# Side-chain swaps in an antibody Fv against a DUF433 protein

The site on this bacterial DUF433 domain-containing protein posed a problem of mixed chemistry. It consisted mostly of loops, where acidic and basic side chains lay among small hydrophobic patches and exposed backbone. An antibody Fv had to cover this surface while compensating for the water it displaced from polar groups. All structures and binding effects described here came from computation, not from measurement.

Target sequence: MAGREGLLRRITVNPAVFQGKPTICGLRIKVENVLALLEQGATVQEILEEYPDLEPDDIRACVAYARCLVANEELSEVRLEATR

Starting Fv: VH: EVQLVESGGGLVQPGGSLRLSCAASGFTFGNFQMNWVRQAPGKGLEWVGEINLKLRRGTTHYAESVKGRFTISRDDSKNSLYLQMNSLKTEDTAVYYCARDIVGSAIASETELGEYPWGQGTTVTVSS VL: DIVMTQTPLSLSVTPGQPASISCKSSQSLVDSSGDNFLNWVLQKPGQSPQRLIYELSNRDSGVPDRFSGSGSGTDFTLKISRVEAEDVGVYYCMQDVRRTTFGQGTKLEIK

This is the structural model for those sequences.
Amino acid sequence: MAGREGLLRRITVNPAVFQGKPTICGLRIKVENVLALLEQGATVQEILEEYPDLEPDDIRACVAYARCLVANEELSEVRLEATR
Amino acid sequence: EVQLVESGGGLVQPGGSLRLSCAASGFTFGNFQMNWVRQAPGKGLEWVGEINLKLRRGTTHYAESVKGRFTISRDDSKNSLYLQMNSLKTEDTAVYYCARDIVGSAIASETELGEYPWGQGTTVTVSS
Amino acid sequence: DIVMTQTPLSLSVTPGQPASISCKSSQSLVDSSGDNFLNWVLQKPGQSPQRLIYELSNRDSGVPDRFSGSGSGTDFTLKISRVEAEDVGVYYCMQDVRRTTFGQGTKLEIK
């Protein structure tokens, strides 16, 4: 399994995609969408059925991202910055 | 600046094959999903297919009209996107554009993502 | 595949007057979180296509504020409040929920 730093590379922030909300790299799926399904009690299999383009490590990446926010950790590797 | 330049178009007979290339510059090519879009003479735009970045294992998807006949590939070391077209039909006659998708990787160092959708196109003519 | 249907296919407008283009999708373009995946693309004469509007109503960089997008999950409208000569071209609605598809295009001309 990928370590936390490898998981966080699966998350991107782009101001032109969902106005900068965190998303799964290469997909138009917000981290909050995945976290909402987890909050509702969805299993990993159920999440993958809802979003067939996801991989299991993408779900773990969403949790890793949330843990970093709760822990007030720096997320510099997640950012994909756009000028203007 | 960001540039996408298509090449490889030409005249080919029905049933023939042709390989298009798209040379990319001005951005980290490997960090973006790429698309092929075509436009038949006097007609509208038609999406042909897409190829995702290496982190997504280069997953491809195709329009029904080309599925099974066209193959999209990329070579990130050469900043190049390819479209292999087999079993060509007259209805494949079009200008073919490559386009950079807005979807990218978190490790990209690109600072501008929203304004560079398309190359200038390369013309494919399929006729007897 | 999600079918996108535009009306009208051709529109001739006096300069300074408004224009409105409709687009309908065969399936909702709104996902379960309420995000809308409708875009508008303009192809000016002799040019490659360029994106105008993304995510229903957000103008791309450099797009004048006379362009506005609105709609629901399946019915969408692009409005130009005052058409200018530089606005001529073919307008496409486009979805990117899955496997991008385009409308047929609406040709805008100045009369």

The prefixes H: and L: mark the binder's heavy and light chains, and target residues have no prefix. Numbering is sequential along each chain rather than by an antibody scheme. Each design was built on and compared with the baseline, the best design up to that point.

## The heavy-chain loops

The first design carried H:L55M in CDR-H2, where leucine had rested against Cys25. The swap was predicted to be harmless but no improvement, so the baseline was kept. Methionine still met Cys25 and also reached Arg9 and Arg10, suggesting that extra contact from a flexible chain was worth little here.

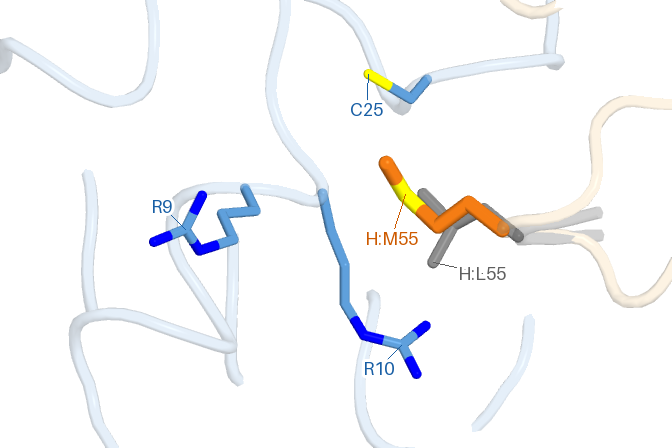
H:L55M beside Arg9, Arg10 and Cys25, with the old side chain in gray, the new one in orange and target residues in blue. Throughout, dashed lines are the polar contacts of just the one model drawn; the text counts only contacts that most of the models share.

In CDR-H3, H:L113V shortened a leucine that lay against Asn14. The predicted effect was neutral, and the swap was not retained. Valine contacted Ala16 instead, while L:Ser32 gained a hydrogen bond to Glu50. One small contact had apparently been traded for others of similar value.

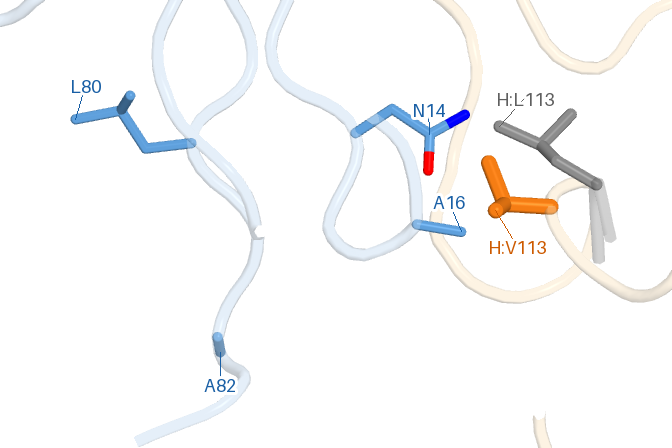
H:L113V with target residues Asn14, Ala16, Leu80 and Ala82.

H:R56T replaced a CDR-H2 arginine that lay across Gly26 and Leu27, hydrogen-bonded to the Cys25 backbone and formed a salt bridge with Asp58, although it sat near the like charge of Arg10. This design was expected to reduce affinity and was set aside. Its pose was too uncertain for contacts to be assigned. A short, neutral threonine probably could not replace the arginine's reach to Asp58.

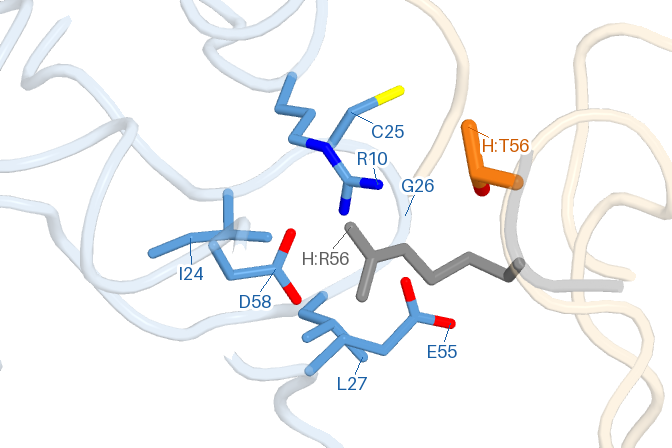
H:R56T near Arg10, the Ile24 to Leu27 segment, Glu55 and Asp58.

The paired swaps H:T111P+H:L113Y altered a CDR-H3 threonine with no persistent target contact and the leucine beside Asn14. Predicted affinity was essentially unchanged, and the baseline stood. Proline did not engage the target either, and tyrosine only grazed Asn14. Together with the valine result, this suggested that side-chain size mattered little at H:113.

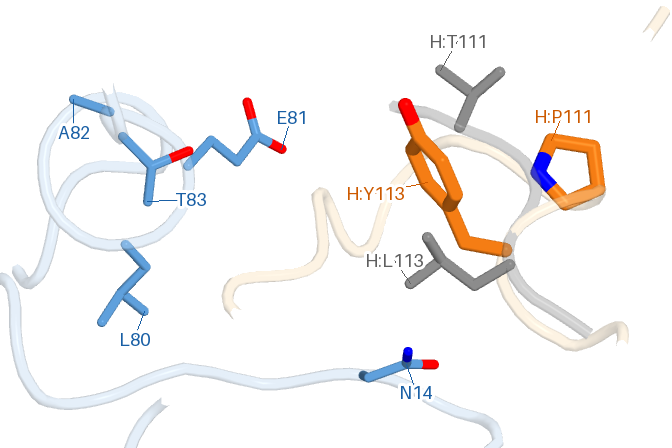
H:T111P+H:L113Y with Asn14 and the target segment from Leu80 to Thr83.

With H:N52D, a carboxylate replaced the amide of a CDR-H2 asparagine that sat against Gly26 and hydrogen-bonded to its backbone. The predicted effect was negative, so asparagine stayed. No reliable pose emerged. Aspartate has almost the same shape but lacks the amide's hydrogen-bond donor, and its charge may have been costly to bury against backbone.

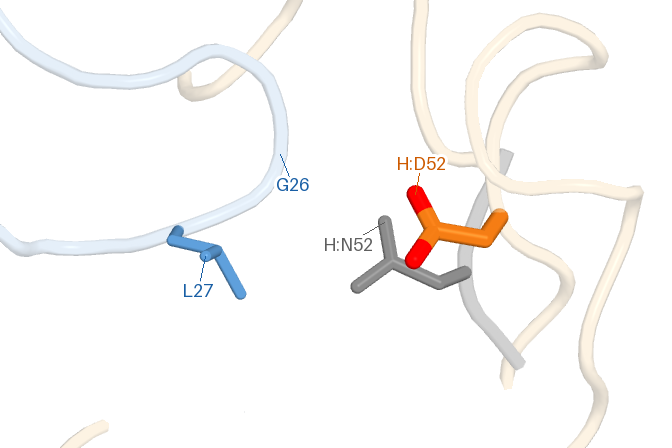
H:N52D beside Gly26 and Leu27.

H:R56N put an amide in place of the arginine that linked the Cys25 backbone with Asp58. It was predicted to be harmful and was dropped. Again the complex could not be modelled with confidence. As with threonine, hydrogen-bonding ability seemed a poor substitute for length and positive charge.

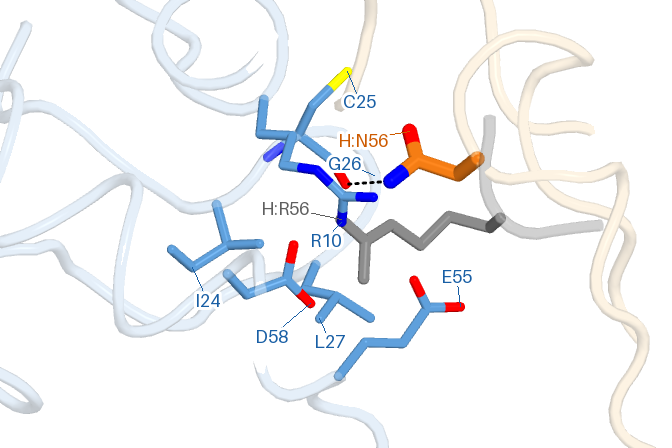
H:R56N with Arg10, Cys25, Gly26, Leu27 and Asp58 among the surrounding target residues.

## CDR-L1 and CDR-H2 along the target's loops

L:F37Y added a hydroxyl to a CDR-L1 ring that nestled against Phe18 and Arg28. The swap was expected to enhance affinity greatly, and this design became the baseline. Tyrosine preserved the ring contacts and added a hydrogen bond to the Arg28 backbone. Nearby, L:Asp31 gained a salt bridge with Lys30, and L:Ser32 a hydrogen bond to Asn33, while H:Arg56 moved its backbone hydrogen bond from Cys25 to Asp53. The likely advantage was a polar anchor on a ring that already fitted, perhaps helping the neighboring loop residues to settle.

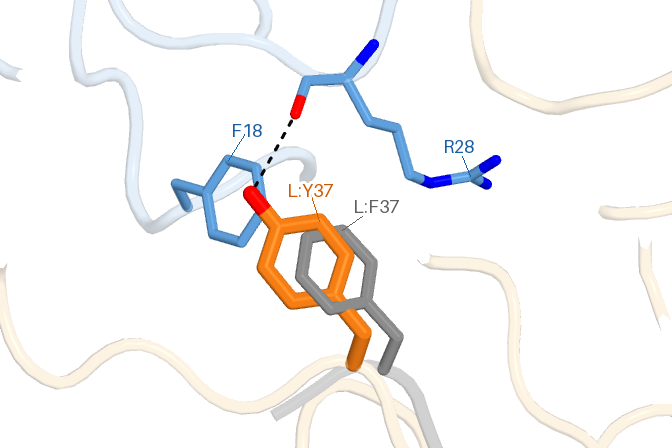
L:F37Y against Phe18 and Arg28.

On this baseline, H:R56Y exchanged the arginine, still covering Gly26 and Leu27 and paired with Asp58, for an aromatic residue. The predicted effect was strongly negative, and arginine was retained. The pose was unreliable, but the results for threonine, asparagine and tyrosine together implied that neither polarity nor bulk could replace a long cation.

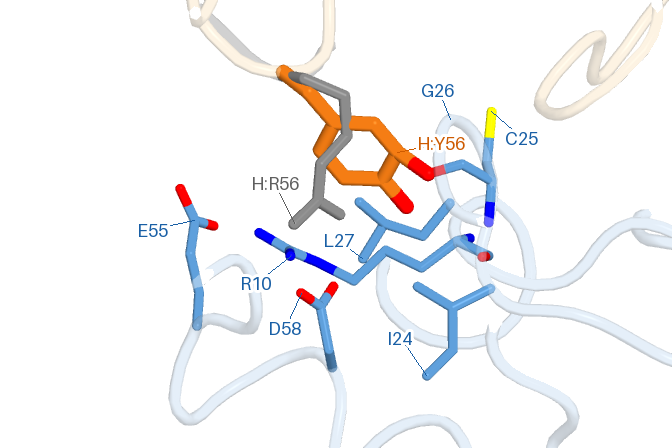
H:R56Y amid Arg10, the Ile24 to Leu27 segment, Glu55 and Asp58.

L:D35Q neutralized a CDR-L1 aspartate that contacted Phe18 and Lys30, formed salt bridges with Lys21 and Lys30, and lay near the acidic Glu32. A large reduction in affinity was expected, so the swap was rejected. Glutamine kept only the Phe18 contact, and hydrogen bonds from L:Ser32 to Asn33 and from L:Ser33 to Glu32 disappeared. Pairing with the lysines appeared to outweigh any relief of repulsion, including that between L:Arg51 and Arg28.

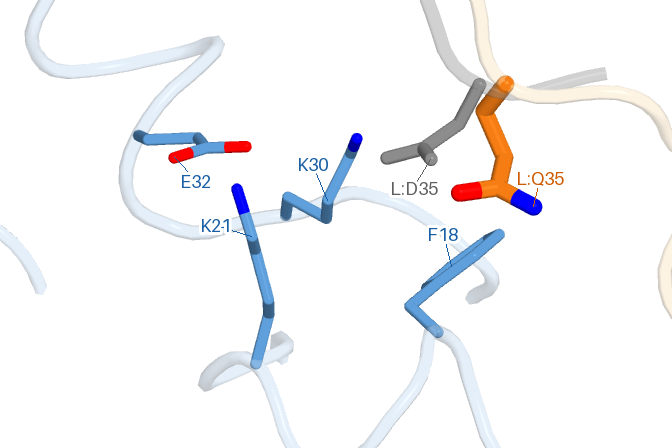
L:D35Q with Phe18, Lys21, Lys30 and Glu32.

## The heavy-chain rim and CDR-L3

H:A108W placed a large ring in CDR-H3 where alanine had only brushed Leu80 and Ala82. It was predicted to be harmless, without benefit, and was not carried forward. Tryptophan merely skimmed Ala82, Thr83 and Arg84, although H:Leu113 gained contact with Pro15. The target's C-terminal stretch seemed to offer no pocket for the ring.

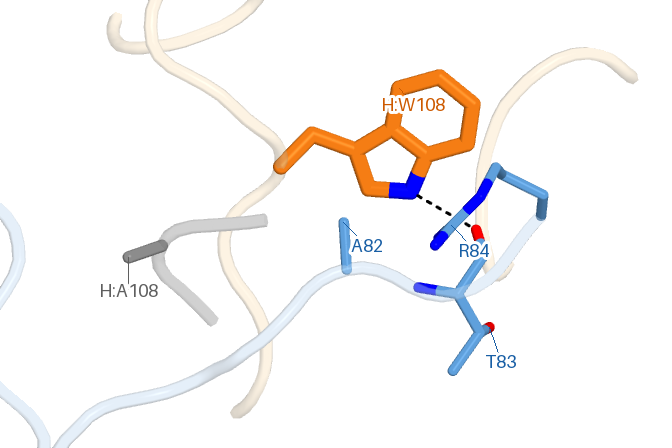
H:A108W near Ala82, Thr83 and Arg84, with the old binder overlaid on the new pose.

H:L53S+H:I107M changed a CDR-H2 leucine in marginal contact with Gly26 and a CDR-H3 isoleucine in marginal contact with Leu80. The pair was predicted to be very harmful, leaving the baseline in place. Serine made no lasting contact, and methionine just reached Glu81. The backbone hydrogen bond between H:Gly104 and Gly26 was lost, as was the bond from L:Ser33 to Asn33, while L:Arg51 no longer crowded Arg28. The swaps may have disturbed loop shape, but neither could be blamed alone.

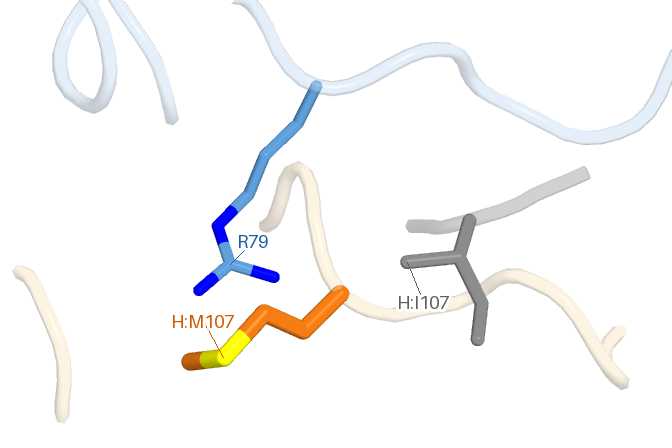
The H:I107M swap near Arg79, with the old binder overlaid on the new pose.

In CDR-L3, L:R99D reversed the charge of an arginine paired with Asp53. This was expected to reduce affinity, and the design was discarded. The aspartate found no stable partner, and neighboring L:Arg98 lost its contact with Pro52 and its own salt bridge to Asp53. Repulsion from Asp53 probably loosened this part of the loop, and a new hydrogen bond from H:His61 to Asp53 did not compensate.

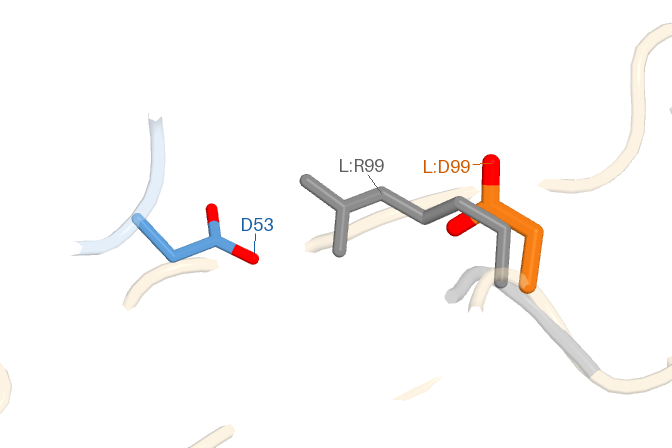
L:R99D beside Asp53.

## Heavy-chain contacts from Arg9 to Arg28

H:L53I+H:A106P changed the leucine at the edge of Gly26 and a CDR-H3 alanine whose backbone hydrogen-bonded to Thr12. The combination was predicted to be helpful, and both swaps entered the baseline. Isoleucine settled against Cys25, while proline contacted Asn14 and lacked the Thr12 bond. Closer hydrophobic packing or a stiffer CDR-H3 could have contributed, but neither swap was examined alone.

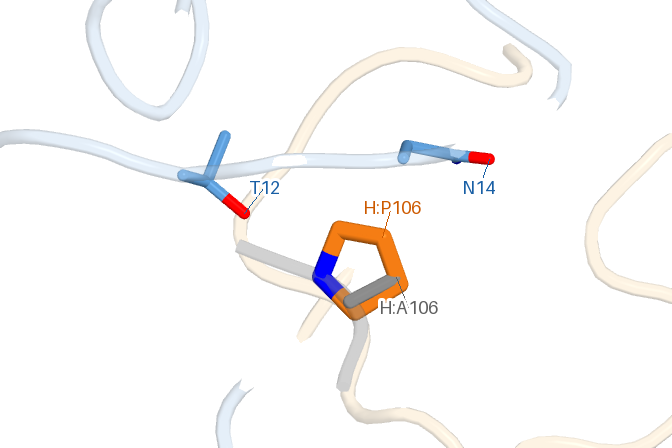
The H:A106P swap beside Thr12 and Asn14.

H:D101K put a positive charge in place of the CDR-H3 aspartate that formed a salt bridge with Arg28. Affinity was expected to fall sharply, so aspartate remained. Lysine hardly met Arg28, and packing was lost between H:Asn52 and Gly26, H:Ile53 and Cys25, and H:Ile102 and Val17. Arg28 found new partners in L:Glu55 and the H:Ile102 backbone, but these apparently could not offset a like charge near the center of the site.

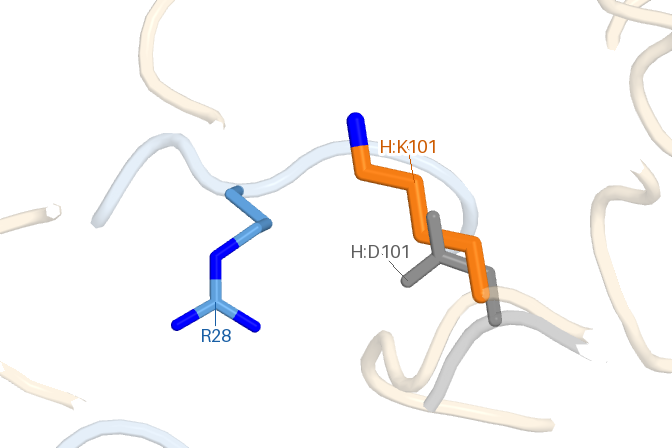
H:D101K beside Arg28.

H:I107D introduced an acid where the CDR-H3 isoleucine now lightly touched Ala82 and Thr83. The predicted effect was positive, and the swap was carried forward. Aspartate formed a salt bridge with Arg9, which also came to rest against H:Pro106. H:Arg56 gained contact with Cys25 and a salt bridge with Glu55, whereas H:Ser105 left Cys25 and L:Ser32 lost its bond to Asn33. Turning an underused hydrophobic side chain into a charge partner was the likely benefit.

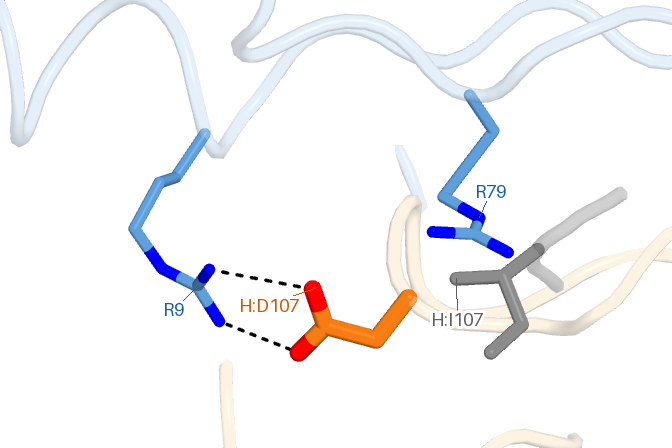
H:I107D with Arg9 and Arg79, with the old binder overlaid on the new pose.

## The whole interface

The best design overall carried H:L53I+H:A106P+H:I107D+L:F37Y. It was predicted to bind far better than the starting Fv, and its interface was modelled with confidence.

Final Fv: VH: EVQLVESGGGLVQPGGSLRLSCAASGFTFGNFQMNWVRQAPGKGLEWVGEINIKLRRGTTHYAESVKGRFTISRDDSKNSLYLQMNSLKTEDTAVYYCARDIVGSPDASETELGEYPWGQGTTVTVSS VL: DIVMTQTPLSLSVTPGQPASISCKSSQSLVDSSGDNYLNWVLQKPGQSPQRLIYELSNRDSGVPDRFSGSGSGTDFTLKISRVEAEDVGVYYCMQDVRRTTFGQGTKLEIK

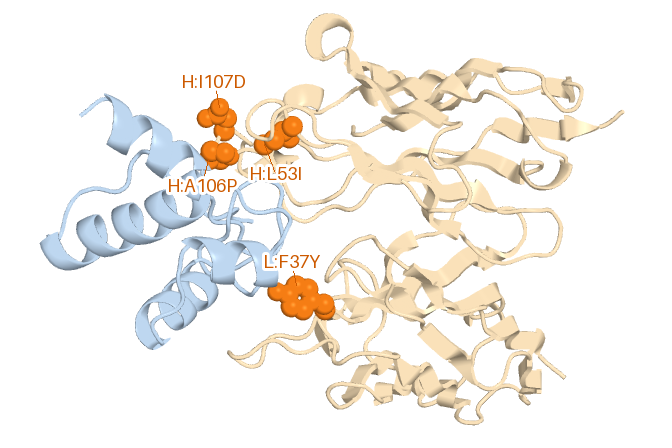
The final complex, with the target in pale blue, the binder in pale orange and side chains that differ from the start as orange spheres.

The predictions favored a binder that matched the target's charges locally. Acids suited H:101 opposite Arg28, L:35 opposite Lys21 and Lys30, and H:107 opposite Arg9. Arginines suited H:56 beside Glu55 and Asp58, and L:99 beside Asp53. L:Asp31, L:Asp96 and L:Arg98 extended this pattern in the model but were never varied.

Between the charges, the predictions favored hydrogen bonds to exposed backbone, from tyrosine at L:37 to Arg28 and from asparagine at H:52 to Gly26. Isoleucine at H:53 and proline at H:106 were favored as a pair, while the unvaried H:Ile102 and H:Val103 supplied further hydrophobic contact. Changing side-chain size or shape at H:55, H:108 or H:113 offered no predicted gain. The changes to avoid were neutralizing or reversing a paired charge, placing an acid against the Gly26 backbone, and combining serine at H:53 with methionine at H:107.